Side-chain substitutions in a minibinder against FliJ

The target was FliJ from Fictibacillus, a helical protein of the flagellar export apparatus. Its binding site lay along helices, where a hydrophobic patch was bordered by charged and polar side chains.

Target sequence: MIFEFKMEKLLRLKIREKEQAEVSYAASVDRFEELAQTLFQLLKQRERIEEHSSHQFRQKVVINELQQTQRFLLSLSQRIADLHERVLHARREMNEAQQWLVEKTTDVKKLEKLKEKREEVHKEHIRLYEMKESDEVAVRRYINV

Starting binder, 63 residues: MTRPELKREPARTLRTLERLLAGQSPSIRRHARSIVAAGDPRNLPVNIVVNKILIRIVRRLAQ

In silico complex, binder last:
Amino acid sequence: MIFEFKMEKLLRLKIREKEQAEVSYAASVDRFEELAQTLFQLLKQRERIEEHSSHQFRQKVVINELQQTQRFLLSLSQRIADLHERVLHARREMNEAQQWLVEKTTDVKKLEKLKEKREEVHKEHIRLYEMKESDEVAVRRYINV
Amino acid sequence: MTRPELKREPARTLRTLERLLAGQSPSIRRHARSIVAAGDPRNLPVNIVVNKILIRIVRRLAQ
């Protein structure tokens, strides 16, 4: 007797969906990392400029240079704020992709567990069938003797 | 590893976060904490450990 899992095609479909979710999650992680790395690079740049500007103010540097530096800091702060929001969005997308992956992984595990249970039932059916065949052979031999 | 270990992960995650942020400027720490705090309210076991400690605090702050 041959074991046949009636939902094998569905299991294969769910495995493929899980693989797609894995790819989507990996891509979302890459997007998050790229944006966050850029954000922290800009934050470090702003800090260096702010430290430099603080020294210039105390040393009576030319006012036009201070005004130009302050305009650049304002522009940089606007870029930082925009990038921060993009990082938050990328994190939400990463969380959604991760949730999707967990759901698809669970779908696969449910079907794998069902397949394992069906295999055990099948093995037990074989054991019972083989026991009946042995008993029937022994009875036939006993009667013919 | 079983599910009970997930109950411990937020405290451990917070300690790891603060350790990786030690020595960073207040602005960097503030932005990192803001990103952590924007977690999904659905709590998929604590946003699967705060997205593995925000990808090891964004590759150790771009090092």
């Amino acid at each position: 007797m041959i074991f046949e899992f009636k939902m094998e095609k569905l299991l294969r479909l769910k495995i493929r969906e899980k693989e797609q979710a894995e790819v989507s999650y990996a891509a979302s992680v890459d997007r998050f990392e790229e944006l966050a790395q850029t954000l922290f690079q800009l934050l470090k740049q702003r800090e260096r400029i702010e430290e430099h500007s603080s020294h210039q103010f105390r040393q009576k540097v030319v006012i036009n240079e201070l005004q130009q530096t302050q305009r650049f800091l304002l522009s940089l702060s606007q870029r930082i704020a925009d990038l921060h929001e993009r990082v938050l969005h990328a994190r939400r997308e990463m969380n959604e992709a991760q949730q999707w992956l967990v759901e698809k992984t669970t779908d696969v595990k449910k079907l794998e567990k069902l397949k394992e249970k069906r295999e055990e039932v099948h093995k037990e059916h074989i054991r019972l069938y083989e026991m009946k065949e042995s008993d029937e052979v022994a009875v036939r031999r006993y009667i013919n003797v | 590893m079983t599910r009970p270990e997930l109950k411990r992960e937020p405290a451990r995650t917070l300690r790891t976060l603060e350790r990786l942020l030690a020595g960073q400027s207040p602005s960097i720490r503030r932005h990192a904490r803001s990103i952590v705090a924007a977690g999904d309210p659905r709590n998929l076991p604590v946003n699967i450990v705060v997205n593995k400690i925000l990808i090891r605090i964004v590759r150790r702050l771009a090092q």

At the start, the binder's second and third helices covered target Phe32, Phe40 and Leu43, while hydrogen bonds reached target residues including Glu47, His84 and Arg91. All structures and binding effects described here were predicted by computer, and none was measured. Each design was made from, and compared with, the baseline, meaning the best design so far.

1. Binder leucine 54, which rested against target Phe32 from the third helix, was changed to proline. Computed binding went down sharply. Proline still touched Phe32 and also reached target Arg91, but the binder shifted and lost contact with target Val29 and Leu88. Proline lacks a backbone amide hydrogen and probably distorted the helix.

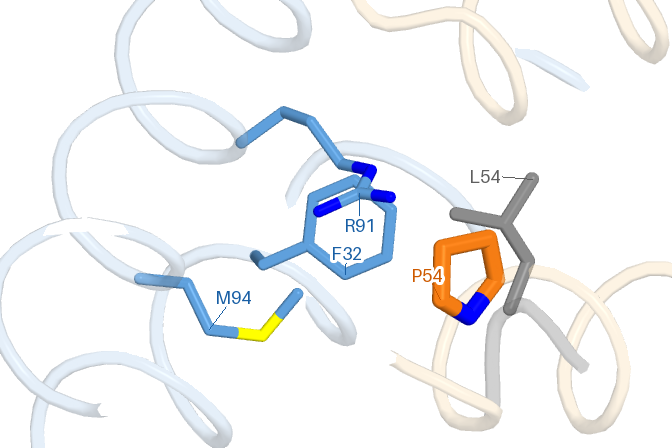
Leucine 54 to proline near target Phe32, Arg91 and Met94, with the old side chain gray, the new one orange and target residues blue. Each close-up shows one of several predicted models, with close polar atoms joined by dashes; the text counts only contacts that most of the models share.

2. Binder glutamine 24 was changed to methionine and alanine 62 to serine; the originals had grazed target Lys44 and Gln41, respectively. The pair was predicted to be harmless. Met24 found no lasting partner and Ser62 only brushed target Gln37, suggesting that neither added much at the interface's edge.

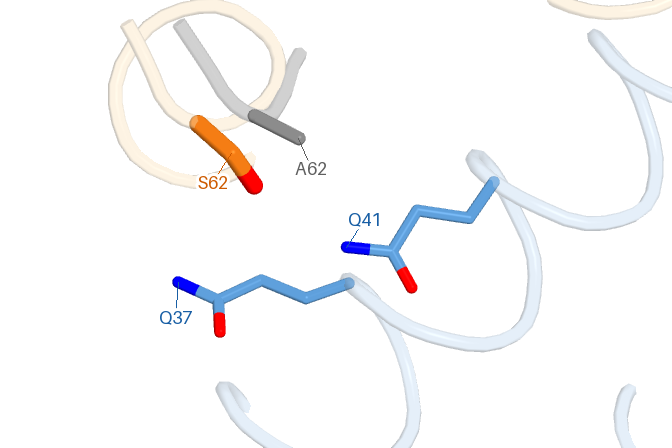
Alanine 62 to serine, with target Gln37 and Gln41.

3. In the binder's second helix, isoleucine 28, which lay against target Phe40, Leu43 and Lys44, was changed to valine. The predicted effect was neutral. The shorter side chain gave up Lys44 but kept both hydrophobic partners, which apparently sufficed.

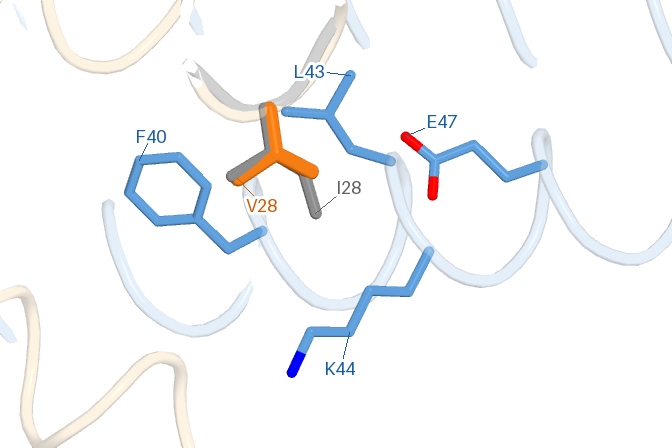
Isoleucine 28 to valine, with target Phe40, Leu43, Lys44 and Glu47.

4. The same isoleucine 28, with its contacts to target Phe40, Leu43 and Lys44, was changed to leucine. Computed binding held steady. Leucine retained Phe40 and Lys44 but not Leu43, so the position seemed to accept various aliphatic shapes that reached Phe40.

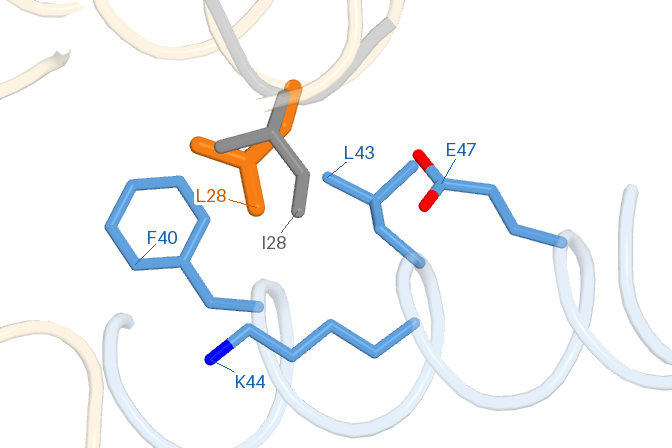
Isoleucine 28 to leucine, with target Phe40, Leu43, Lys44 and Glu47.

5. Binder serine 25, a loop residue hydrogen-bonded to target Glu47, was changed to arginine. This was computed to be unfavorable. Arginine lay against Glu47 and formed a salt bridge with target Glu51, but the hydrogen bond disappeared, and binder Ile55 left target Val29 and Glu33. The new charge pair probably could not repay those losses.

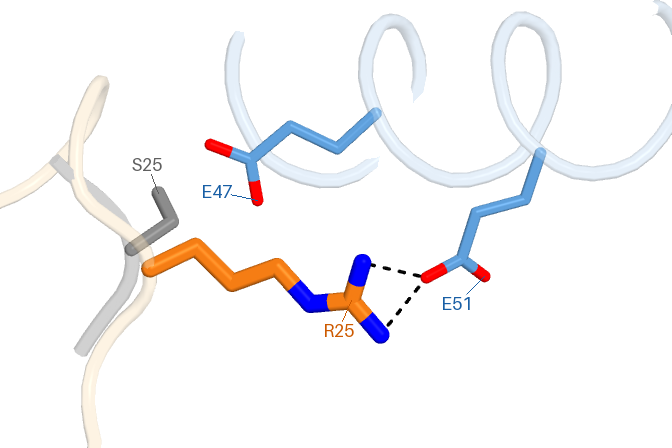
Serine 25 to arginine, with target Glu47 and Glu51.

6. Binder glutamine 24, lightly touching target Lys44, was changed to phenylalanine, and alanine 38, just reaching target Leu88 and Arg91 from the second helix, to isoleucine. The predicted effect was negative. Phe24 had no stable contact, whereas Ile38 pressed against target Leu88, Arg91 and Arg92. The binder moved, and its Asn51 lost a hydrogen bond to target Asn95. Added bulk may have displaced it, though neither substitution could be blamed alone.

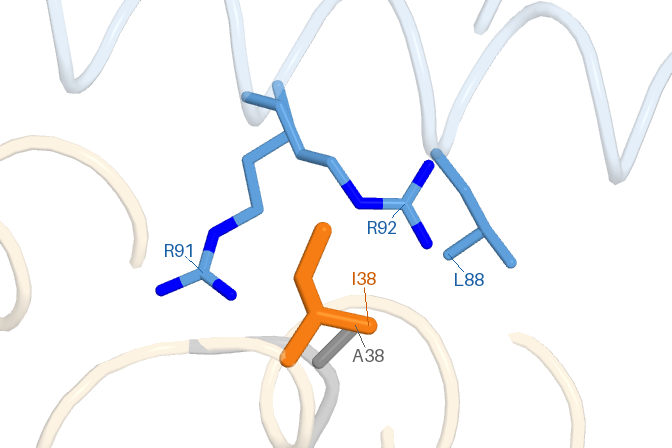
Alanine 38 to isoleucine, with target Leu88, Arg91 and Arg92.

7. Binder alanine 38, at the fringe of target Leu88 and Arg91, was changed to serine. Computed binding was essentially unchanged. Serine settled against Leu88, presumably being small enough to fit without moving the helix.

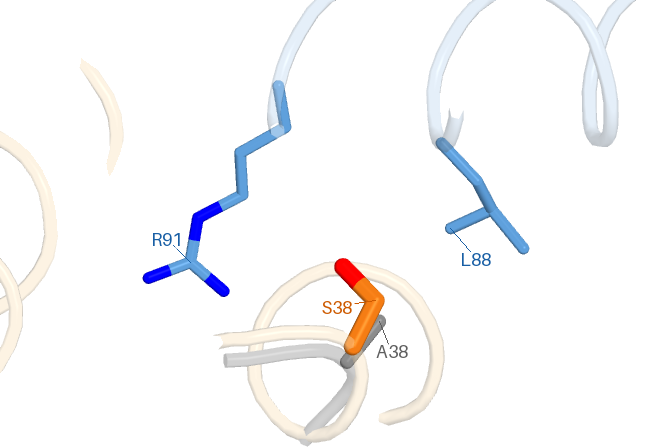
Alanine 38 to serine, with target Leu88 and Arg91.

8. Binder alanine 32, which met target Phe40 from the second helix, was changed to phenylalanine. The substitution was predicted to be harmless. The ring kept that contact, and binder Gln24 gained contact with Phe40 while binder Val58 lost it. Packing seemed to have been redistributed without a net gain.

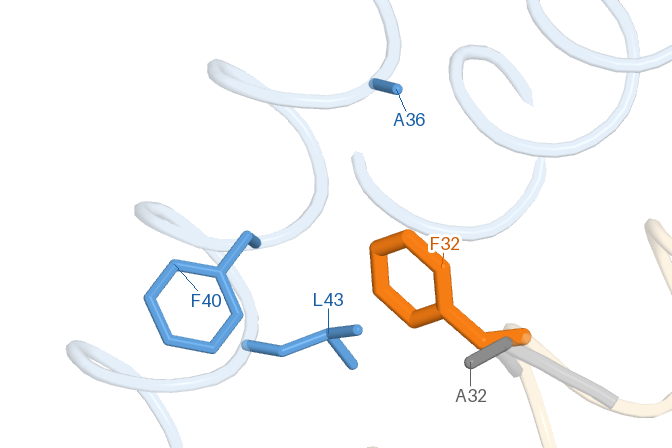
Alanine 32 to phenylalanine, with target Ala36, Phe40 and Leu43.

9. Arginine 33, in the binder's second helix and without a regular target partner, was changed to glutamine. The predicted effect was negligible. Glutamine also stayed clear of the target, which probably explained why removing the charge mattered little.

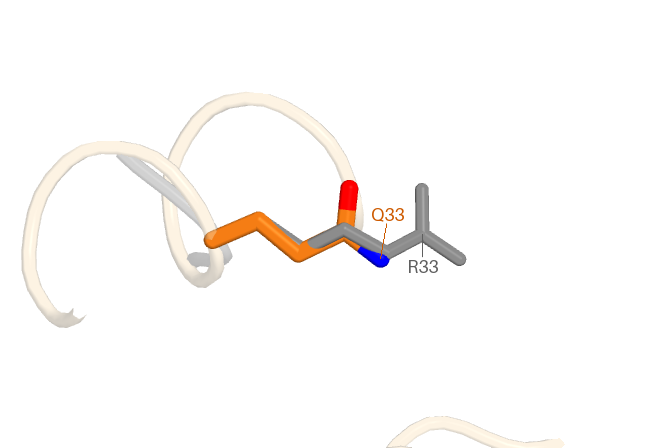
Arginine 33 to glutamine, with no target residue near enough to draw.

10. Binder alanine 32, against target Phe40, was changed to glutamate, and aspartate 40, a binder loop residue against target Asn95, to alanine. Together they were predicted to be very harmful. The binder could not be placed reliably, so no contacts were available to explain the result. A charge beside the aromatic patch may have been costly, or the loop may have needed its aspartate.

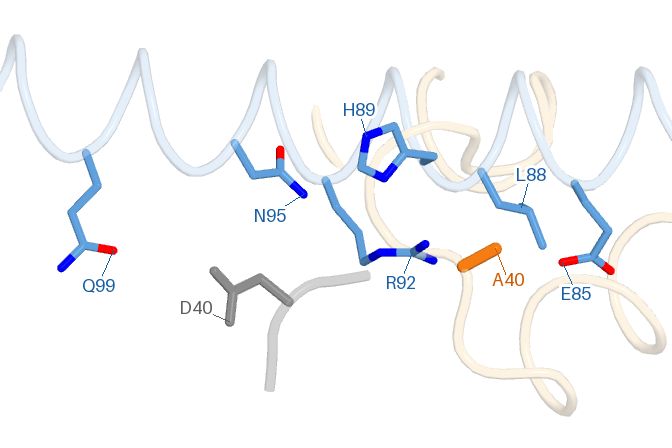
Aspartate 40 to alanine, with the variant laid onto the earlier pose near target Leu88, Arg92, Asn95 and Gln99.

11. Binder isoleucine 35 was changed to methionine and leucine 44 to tryptophan. Ile35 had nestled among target Phe32, His84, Val87 and Leu88, with its backbone hydrogen-bonded to Arg91, while Leu44 had touched target Gln99. Computed binding went down steeply. Met35 kept Val87 and the backbone bond but turned toward target Ala36, Leu39 and Phe40, and Trp44 made no lasting contact as the binder shifted. Losing isoleucine's compact fit was a plausible cause, but the tryptophan could also have contributed.

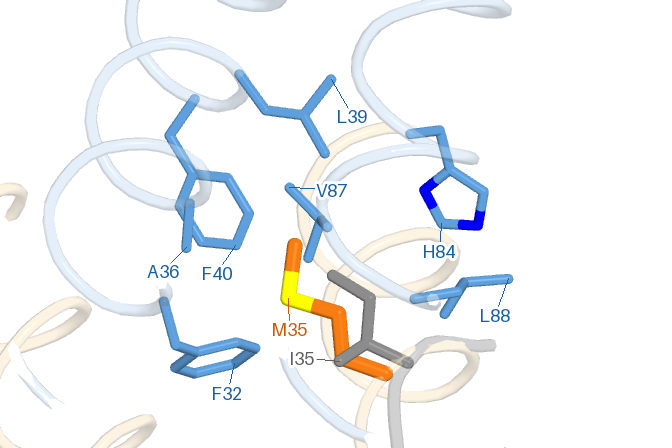
Isoleucine 35 to methionine, with target Phe32, Ala36, Leu39, Phe40, His84, Val87 and Leu88.

12. Glycine 39, in a binder loop that skimmed target Arg91, was changed to glutamine. This was computed to be neutral. Glutamine likewise scarcely reached Arg91, and a new backbone hydrogen bond from binder Ala38 to that arginine apparently added little. The starting design was still the baseline, with no substitution retained.

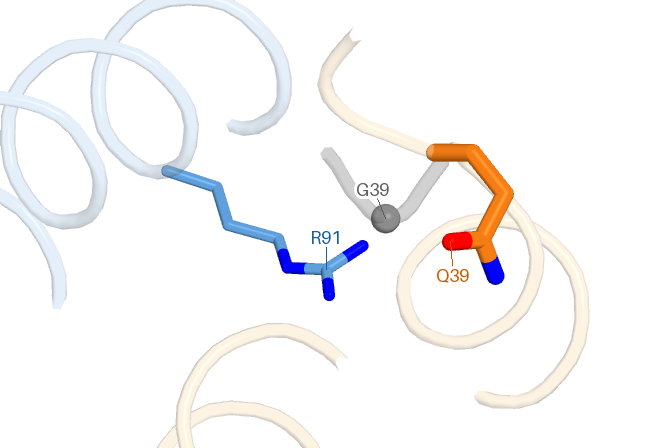
Glycine 39 to glutamine, with target Arg91.

13. Arginine 42, in the same binder loop and marginally touching target Gln99, was changed to glycine. Computed binding went up, and this design became the baseline. Glycine had no steady target partner, so the contacts did not explain the gain. It may have eased the loop's turn, or removed a positive charge unwelcome near the target's arginines.

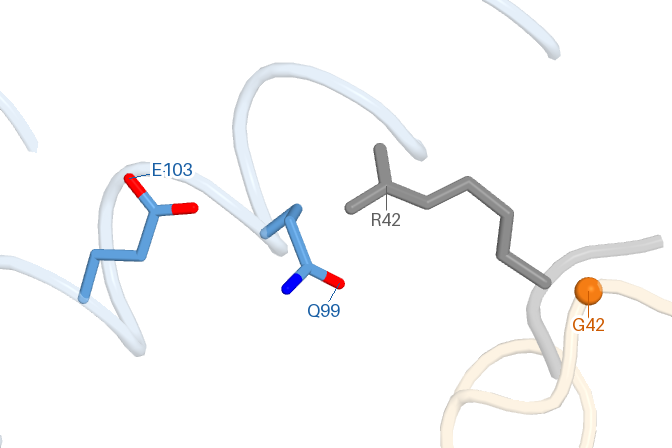
Arginine 42 to glycine, with target Gln99 and Glu103.

14. Binder serine 25, hydrogen-bonded to target Glu47, was changed to asparagine, and valine 50, grazing target Arg91 from the third helix, to glutamate. The predicted effect was positive, and both joined Gly42 in the baseline. Asn25 kept the hydrogen bond and also lay against Glu47, while Glu50 met target Phe32 and formed a salt bridge with Arg91. The binder shifted, bringing its His31 and Ile35 onto target Phe40 and its Gln24 into a hydrogen bond with target Lys44. Binder Ile35 and Val36 released their backbone bonds to Arg91, which plausibly found a better partner in the carboxylate, although this design alone could not apportion credit.

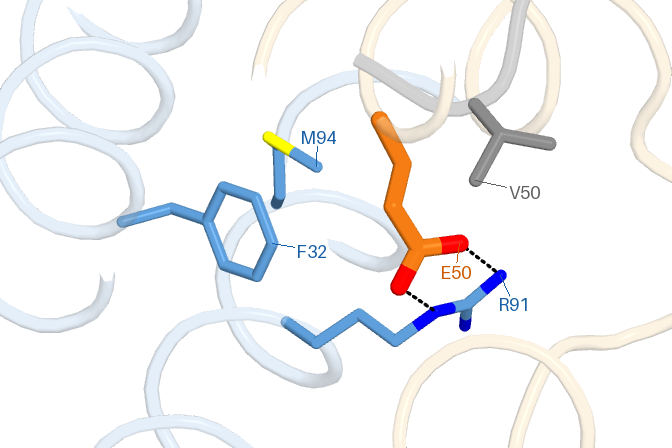
Valine 50 to glutamate, with the old binder laid onto the new pose beside target Phe32, Arg91 and Met94.

15. Binder asparagine 25, lying against target Glu47 and hydrogen-bonded to it, was returned to serine. The reversal was predicted to be harmless, and the baseline kept Asn25. Serine now only brushed Glu47, suggesting that the hydrogen bond was dispensable in this pose and that asparagine had contributed little to the preceding gain.

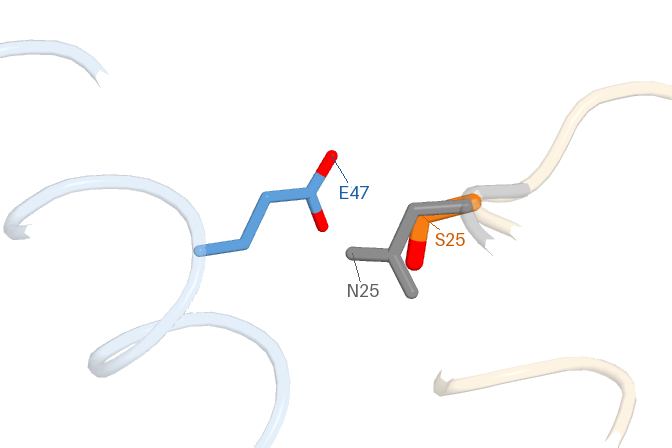
Asparagine 25 to serine, with target Glu47.

16. Binder glutamate 50, touching target Phe32 and paired with target Arg91, was returned to valine. This was computed to be strongly unfavorable, so Glu50 stayed. Valine hardly reached Arg91, and the binder shifted again, recovering its old backbone bonds to that arginine but losing the newer contacts with target Phe40 and Lys44. The two reversals pointed to Glu50 as the source of the gain, probably because its salt bridge held the new pose.

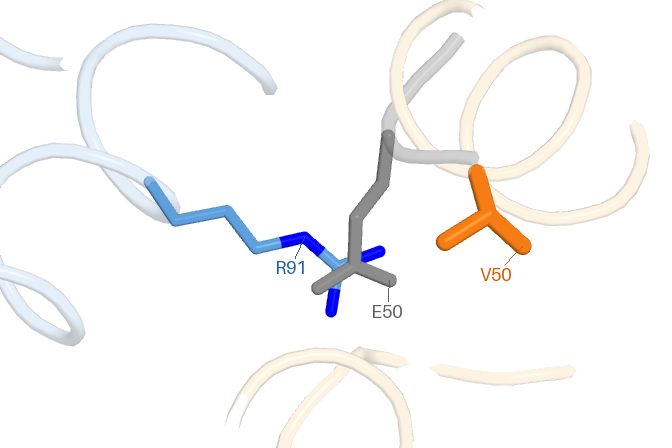
Glutamate 50 to valine, with the old binder laid onto the new pose beside target Arg91.

Design 14 was the best overall, combining arginine 42 to glycine, serine 25 to asparagine and valine 50 to glutamate. Its computed binding was far better than that of the starting design, and its interface was predicted with confidence.

Final binder: MTRPELKREPARTLRTLERLLAGQNPSIRRHARSIVAAGDPGNLPVNIVENKILIRIVRRLAQ

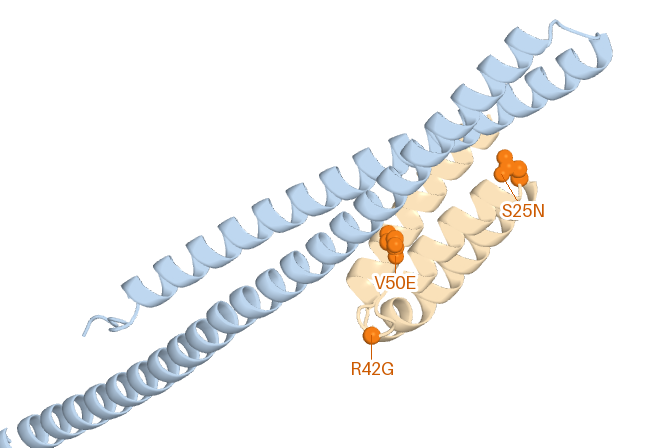
The whole final complex, with the target pale blue, the binder pale orange and side chains that differ from the start as orange spheres.

Most clearly, the predictions favored glutamate at binder position 50, facing target Arg91, along with glycine at loop position 42. The hydrophobic patch was covered by an aliphatic residue at binder position 28 and by binder His31, Ala32 and Ile35, all meeting target Phe40. In the final pose, binder Val46, Val49, Ile53, Ile57 and Leu61 extended the packing along the third helix. Around it, binder Ser34, Asn43, Asn47 and Arg56 made polar contacts with target His84, Asn95, Arg91 and Glu33, respectively, though neither these nor those five packing residues were varied.

The predictions accepted serine or asparagine at binder position 25 and alanine or serine at 38. They disfavored proline at helical position 54, arginine at 25 and valine at 50. Three pairs were also predicted to be harmful, with the blame unresolved: Phe24 with Ile38, Glu32 with Ala40, and Met35 with Trp44 in the binder.